The starting design was a 65-residue minibinder that laid two helices and their connecting loop against an Asp23/Gls24 family envelope stress response protein from an Anaerolineae bacterium.

Target sequence: MDEHYEMPPGEVIIAPGVLVTIVAMTAQAQPGVLRLSPRTPSPGLGRIRPRGATAEGLRIDLLDDGAVLVEVHVIADPSARLQDLGKVLQTEITRALEHMAGTRVEAVNVFIDEVEFDGAELKS

Starting binder: QPFYPPNSEEYNEAQKKILEKELKKVEKMKMKSEKTERGKEYAIEDLKDFIKTLEEKIEEVKKKQ

Folding the sequences together gives this model.
């Protein structure tokens, strides 16, 4: 992979945008996830360098040793146990990145941004 | 193991704030049926339980500091 710019020398074999795609597909495949949140996560607290990629509901930070930090924001089905959903997403995203990209995952931060209800129509 | 991000304190506080905002929104929702009202009550309990777990984690770090 010869995508230059913001890549450490000789370590990354997968473009950060591909990592975003893997995370997005994996997260959206999980029961209990309705969709990714429609906004880009804000940058982390101050000192994290903007290496990696972002998309709606996703941020991937590439660490100096080639590992990744993942931040994913989801809108959840109210019938799912939220803590369990978070654990499943963490596990499945880690597995997908390690298997498909060979990338060590330092952490997966799962944010439940909203819970959306089918029968939650407010009166107009 | 649950979530294990670097800077767990920052995650715990951020997620807690989001869930507290969402809890207030859900508590105000009106549901069209008794069945969906039960779903709302379950979601409220789940949100509160998650917030409590995060509060406990935040408090544990403060005791060490």
């Amino acid at each position: 992979m010869d995508e230059h710019y913001e890549m450490p020398p000789g370590e990354v074999i997968i473009a950060p945008g591909v990592l975003v795609t893997i995370v997005a597909m994996t997260a959206q495949a999980q029961p209990g996830v309705l969709r990714l949140s429609p906004r880009t996560p804000s940058p982390g607290l101050g000192r994290i360098r903007p290496r990696g990629a972002t998309a709606e509901g996703l941020r991937i930070d590439l660490l100096d040793d080639g590992a990744v930090l993942v931040e994913v924001h989801v809108i959840a089905d109210p019938s799912a146990r939220l803590q369990d959903l978070g654990k499943v997403l963490q596990t499945e995203i880690t597995r997908a990145l390690e298997h498909m990209a060979g990338t060590r995952v330092e952490a997966v931060n799962v944010f439940i941004d909203e819970v959306e209800f089918d029968g939650a129509e407010l009166k107009s | 193991q649950p979530f294990y991000p670097p800077n767990s304190e920052e995650y715990n506080e951020a997620q807690k704030k989001i869930l507290e905002k969402e809890l207030k929104k859900v508590e105000k929702m009106k549901m069209k049926s008794e069945k969906t009202e039960r779903g709302k009550e379950y979601a409220i309990e789940d949100l509160k339980d998650f917030i409590k777990t995060l509060e406990e984690k935040i408090e544990e770090v403060k005791k060490k500091q």

The binder's first helix followed a target strand, with Y11, Q15 and E22 hydrogen-bonding to the backbone of target V110, I112 and V115. Its connecting loop lay by target F117 to E121, and its second helix covered target L82 and Q83. All structures here were computed, and every verdict on binding is a prediction drawn from a modelled interface rather than a measurement. Each round mutated the best design so far, called the baseline.

Round 1 combined K32G and A43Q. In the binder's loop, K32 had touched target E121 and made a backbone hydrogen bond with G119, while A43, on the second helix, had rested against target F117. The pair was predicted to stabilize the complex and became the baseline. Q43 hydrogen-bonded to the backbone of target P78 and A80 and also reached L82 and V115, while G32 paired its backbone with target E121. The longer side chain and the more flexible loop may both have helped.

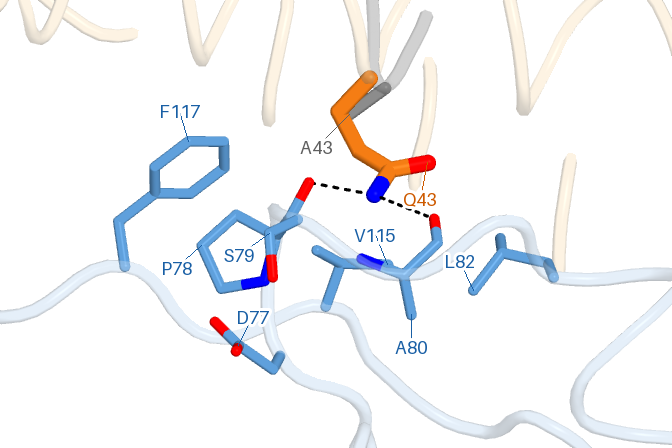
A43Q among target P78, A80, L82, V115 and F117, with the old side chain gray, the new one orange and the target's residues blue. Each close-up shows one of several predicted models, with close polar atoms joined by dashes; some don't hold up in repeat predictions, and the text doesn't count them.

Round 2 tried E22D, G32A, L47M and F50Y. E22 had held the backbone of target V115, G32 that of E121, and L47 and F50 had both leaned on target L82. The variant came out far behind in the prediction, with no reliable placement on the target. Aspartate may have been too short to reach V115, but any of the mutations could have contributed.

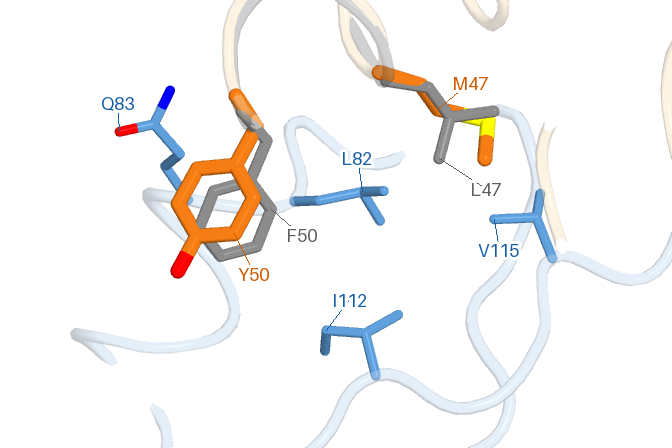
F50Y and L47M, laid onto the earlier pose, near target L82, Q83, I112 and V115.

Round 3 took F50Y alone, changing the ring that lay over target L82 and Q83. The prediction was essentially unchanged, and the baseline stayed. Tyrosine kept the same contacts, so its hydroxyl seemed tolerated and was unlikely to explain the previous round by itself.

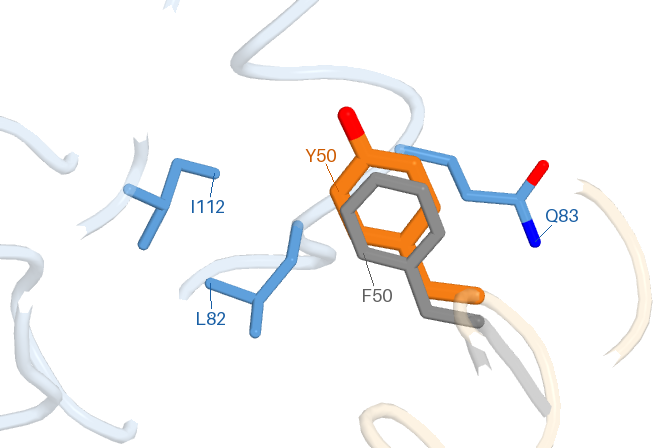
F50Y beside target L82, Q83 and I112.

Round 4 made M31Y in the loop, where methionine had nestled against target F117, E121 and L122. This was predicted to destabilize the complex. Tyrosine retained only F117, the binder's M29 lost target F117 and L122, and its K30 lost a backbone hydrogen bond with target K123. The rigid ring probably fitted poorly where a flexible chain had let the loop settle.

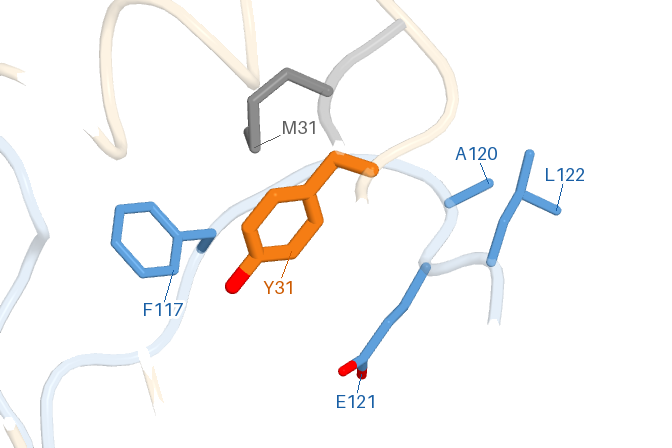
M31Y with target F117, A120, E121 and L122.

Round 5 brought together F3A, P5Q, L47T and T53S. Near the binder's N-terminus, F3 had touched target R59 and L69, and P5 had grazed target N109; on the second helix, L47 had met target L82 and T53 had hydrogen-bonded to Q83. The variant finished level with the baseline in the prediction and was not kept. S53 preserved the hydrogen bond, the other new residues made only glancing contact, and the loop lost backbone bonds to target E121 and K123. These positions appeared forgiving, though opposing effects could have cancelled.

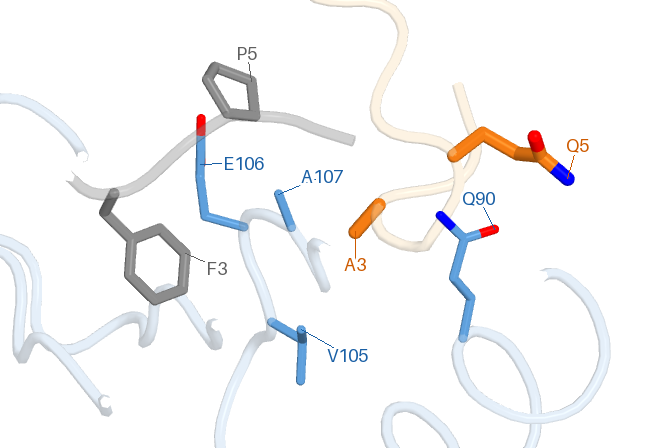
F3A and P5Q, with the old binder laid onto the new pose, near target Q90, V105, E106 and A107.

Round 6 paired I18R with V26I on the first helix. I18 had lain against target F111 and D113, and V26 against F117. The prediction put the pair behind. R18 kept F111 and formed a salt bridge with target D113, while I26 added target V115, so the contacts did not explain the loss. An exposed salt bridge may simply have been worth less than isoleucine's nonpolar fit.

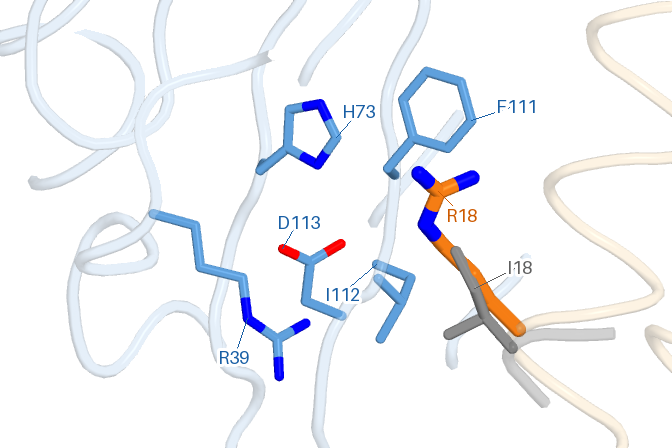
I18R with target R39, H73, F111, I112 and D113.

Round 7 introduced L19A and Y42R. L19, on the first helix, had brushed target I112, and Y42, on the second, had skimmed the target loop from P78 to R81. Together they were predicted to destabilize the complex. A19 had no lasting contact, and R42 hydrogen-bonded to the backbone of target P78 while the binder's Q43 lost its bonds to P78 and A80. Arginine may have displaced its neighbor, or the smaller residue at 19 may have loosened the packing.

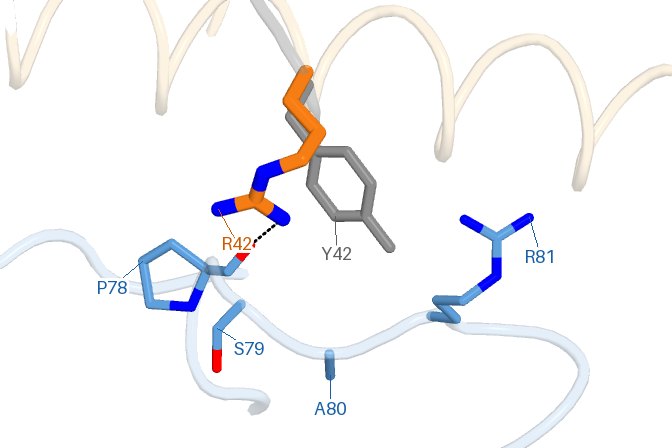
Y42R beside target P78, S79, A80 and R81.

Round 8 tested G39K, at a second-helix glycine that had made no consistent contact with the target. It came out ahead in the prediction and was carried forward. The lysine lay against target P78 and E121 and formed a salt bridge with the latter. It probably helped by giving an acidic side chain a partner, and lysine also suits a helix better than glycine does.

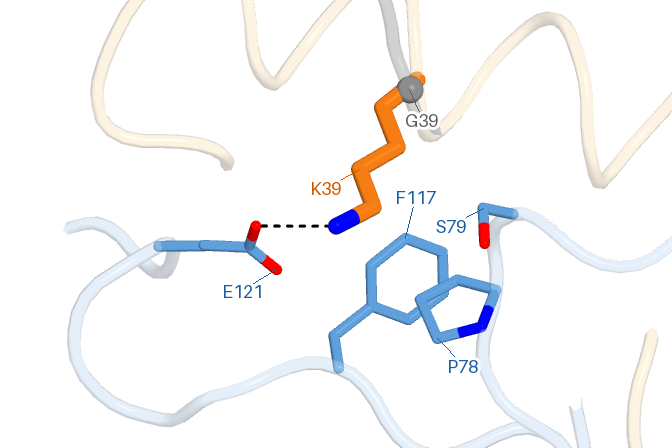
G39K with target P78, S79, F117 and E121.

Round 9 combined L19Y and G32N, replacing the leucine at the edge of target I112 and the glycine paired with the backbone of target E121. A large destabilization was predicted. N32 added a hydrogen bond to the backbone of target A120. Y19 bonded to the backbone of target I112, but the binder's Q15 lost its own bond there, and its M31 lost target E121. The new bonds may have come at the expense of better-placed contacts.

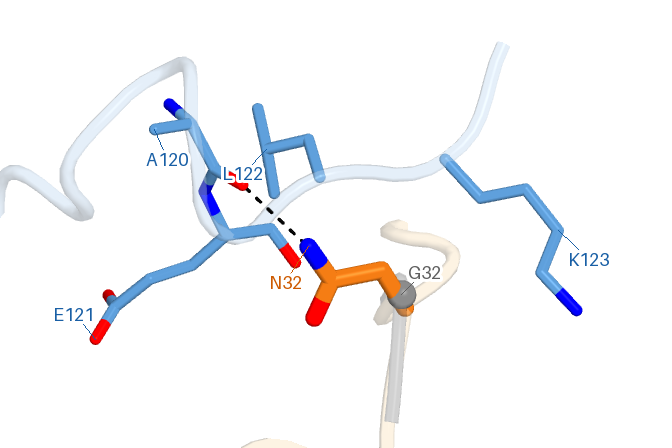
G32N beside target A120, E121, L122 and K123.

Round 10 made F3M and L19F. In this baseline F3 had touched target T94 and E106, while L19 had still only grazed target I112. The variant fell behind in the prediction. M3 found no stable partner, and F19 pressed against target L82 and I112. Since F3 had been replaced without net cost in round 5, crowding by the ring at 19 was a plausible, unproven cause.

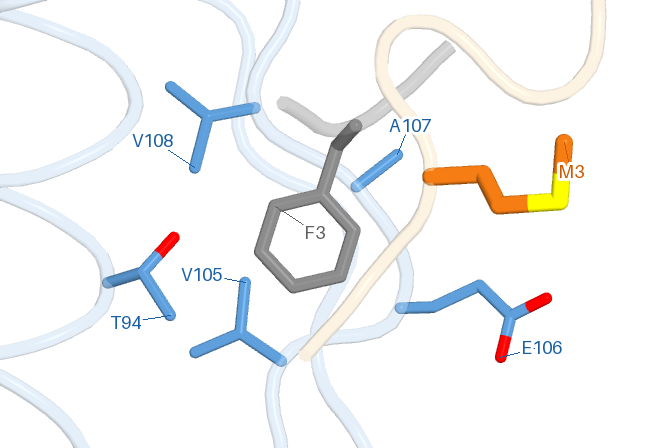
F3M near target T94 and V105 to V108.

Round 11 tried E22D, K25W, K39R and F50M. E22 had bonded to the backbone of target V115, K25 and K39 had formed salt bridges with target E114 and E121, and F50 had covered target L82 and Q83. The set was predicted to destabilize the complex severely, and its binding mode could not be trusted. No single cause could be identified, although E22D had also been present in round 2.

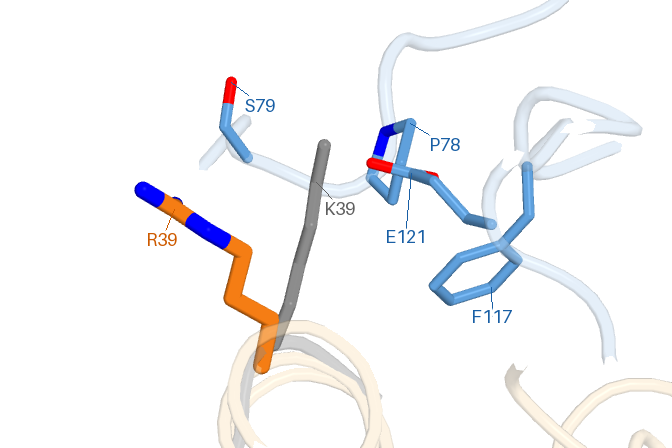
K39R, laid onto the earlier pose, with target P78, S79, F117 and E121.

Round 12 applied Q15R, E22L, K39E and D46N. Q15, E22 and D46 had hydrogen-bonded to the backbone of target I112, V115 and L82 respectively, and K39 had paired with target E121. This variant came out far behind in the prediction, and the binder shifted position. All those polar interactions disappeared: R15 kept only target F111, L22 only E114, and N46 just brushed A80, while E39 lay against target P78 and F117. Losing anchors on both helices and putting an acid near target E121 likely acted together.

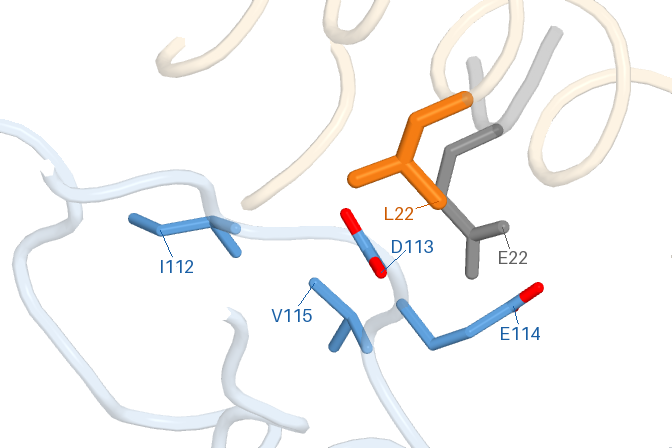
E22L along target I112, D113, E114 and V115.

Round 13 was Y42F, at the tyrosine skimming target P78 to R81. It made no appreciable difference to the prediction and was set aside. Phenylalanine sat more closely against target S79 and A80, and the hydroxyl had apparently contributed little.

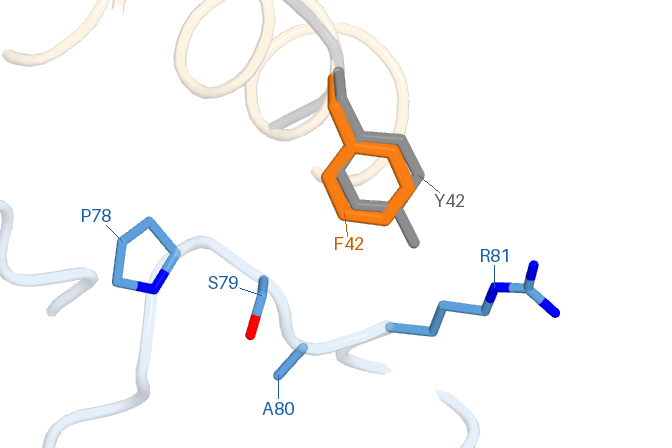
Y42F beside target P78, S79, A80 and R81.

Round 14 combined M29L, G32K, Y42F and D46Q. M29 had touched target F117 and L122, G32 the backbone of E121, and Y42 the fringe of the P78 loop; D46 had lain against target R81 and bonded to the backbone of L82. The combination was predicted to stabilize the complex and became the new baseline. L29 and Q46 preserved their predecessors' contacts, and F42 met target S79. The restored K32 ran along target A120 to K123, hydrogen-bonding to the backbone of A120 and E121, while the binder's K39 packed less closely. The broader loop contact was a plausible source of the gain, though no mutation was isolated.

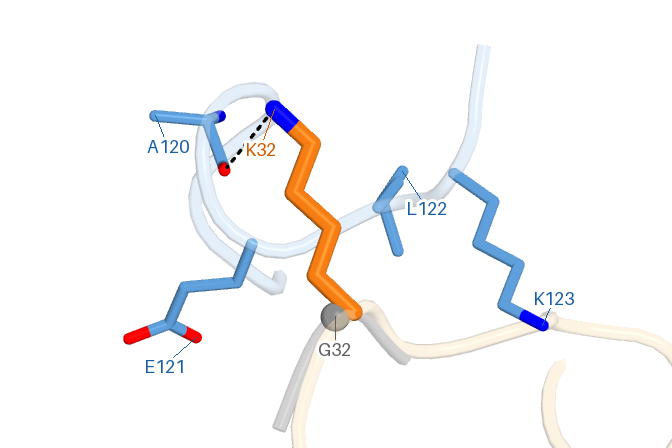
G32K along target A120, E121, L122 and K123.

Round 15 made F42Q and F50A, replacing rings that had rested on target S79 and on L82 and Q83. The prediction placed it far behind, without a dependable docked structure. Uncovering the hydrophobic L82 seemed the likelier cause, since position 42 had touched much less, but the mutations were not separated.

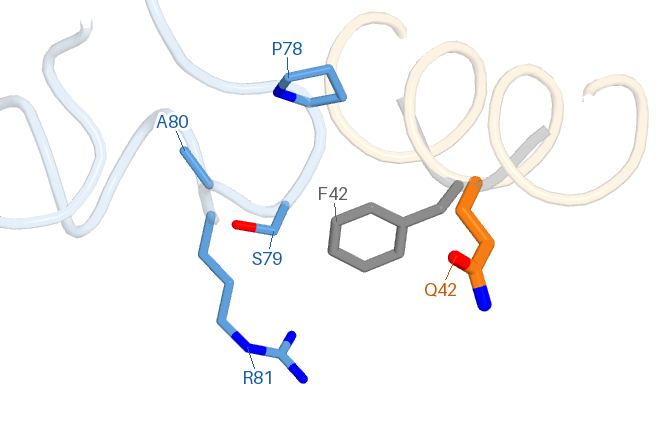
F42Q, laid onto the earlier pose, beside target P78, S79, A80 and R81.

Round 16 tested K30E, at a loop lysine that had lain against target K123 and paired with its backbone. Predicted stability held steady, and the baseline was retained. Glutamate kept both interactions without forming a salt bridge, suggesting that the backbone mattered more here than the charge.

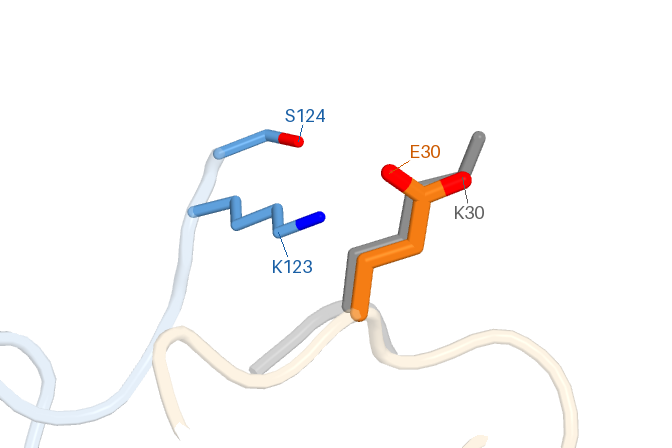
K30E with target K123 and S124.

Round 17 restored starting residues through L29M, F42Y, Q43A and Q46D. L29 had touched target F117 and L122, F42 had met S79, and Q43 and Q46 had bonded to the target backbone at P78, A80 and L82. The outcome was a near tie in the prediction, leaving the baseline in place. M29 kept its contacts, Y42 drifted off the target, and A43 lost the backbone bonds, while D46 kept its bond and added a salt bridge with target R81. This variant differed from the starting design only by G39K, which suggested that this lysine could supply most of the predicted gain.

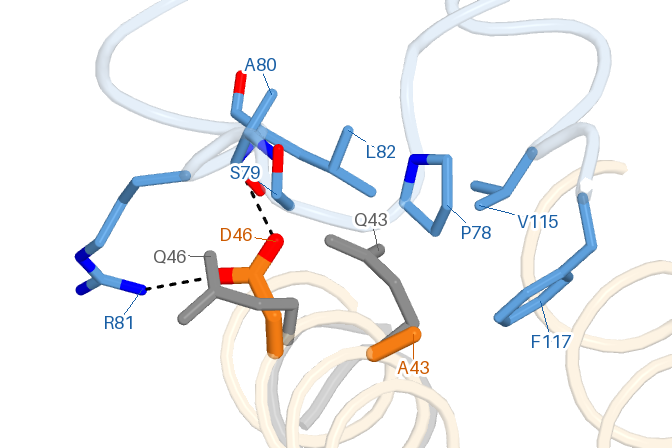
Q43A and Q46D among target P78 to L82, V115 and F117.

Round 18 made Y11M on the first helix, where tyrosine had covered target N109, V110 and F111 and hydrogen-bonded to the backbone of V110. This single mutation was predicted to destabilize the complex greatly, leaving the binder's position uncertain. Methionine offers neither a flat ring nor a hydroxyl, so it probably gave up both the packing and the hydrogen bond.

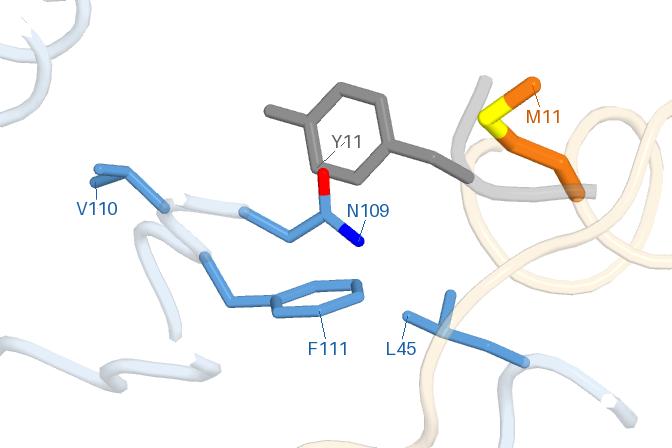
Y11M, laid onto the earlier pose, near target L45, N109, V110 and F111.

Round 19 paired E22K with L29N. E22 had lain against target E114 and bonded to the backbone of V115, and L29 had touched target F117 and L122. The pair came out far behind in the prediction, with no credible bound arrangement. Lysine cannot accept a hydrogen bond from a backbone amide as glutamate can, and asparagine is a poor partner for hydrophobic side chains, so either could have been responsible.

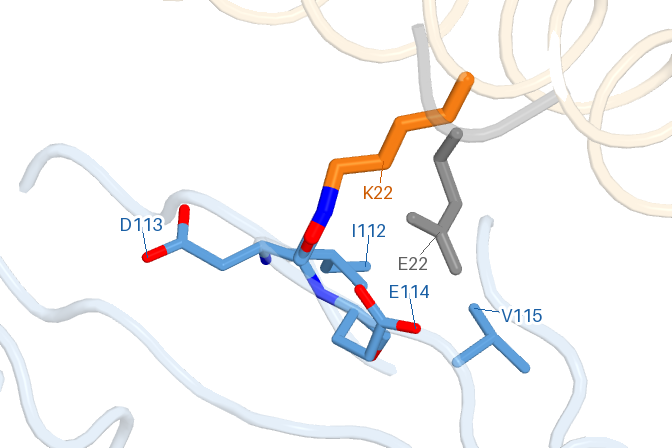
E22K along target I112, D113, E114 and V115.

The best design overall was the baseline from round 14, carrying M29L, G39K, Y42F, A43Q and D46Q. It came out far ahead of the starting design in the prediction, with a confidently modelled interface.

Final binder: QPFYPPNSEEYNEAQKKILEKELKKVEKLKMKSEKTERKKEFQIEQLKDFIKTLEEKIEEVKKKQ

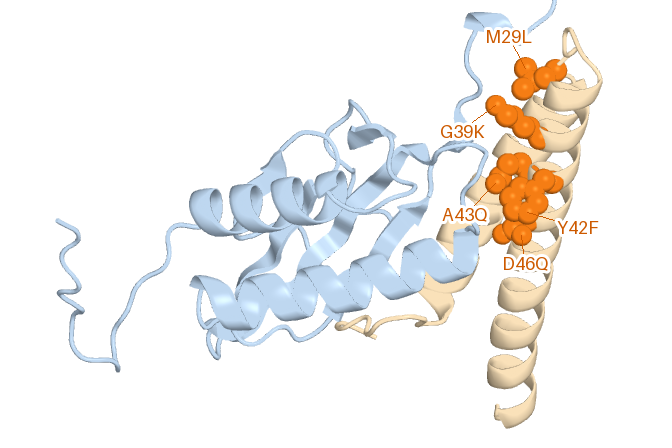
The whole final complex, with the target pale blue, the binder pale orange and the side chains that differ from the start as orange spheres.

The predictions favored a binder whose side chains hydrogen-bond to the target's strand from V110 to V115. Binder Y11, with its ring and hydroxyl, had the clearest support. Q15 and E22 also looked worth keeping: every variant that changed E22 fell far behind, although all carried other mutations. On the second helix, the predictions favored lysine at 39 facing target E121, an aromatic ring at 50 over target L82, and glutamine or aspartate at 46 to reach the L82 backbone. In the loop, they favored leucine or methionine at 29 and methionine at 31 against target F117 and L122, with lysine at 32 in the best design.

Binder positions 3, 5, 30, 47 and 53 appeared more permissive, as did the choice of aromatic at 42 and of glutamine or alanine at 43. The predictions argued against tyrosine at 31 and, less directly, against replacing L19, removing the ring at 50 or placing arginine at 18 or 42. Extra hydrogen bonds and salt bridges did not guarantee a predicted gain, particularly when a neighboring residue lost its hold on the target's backbone.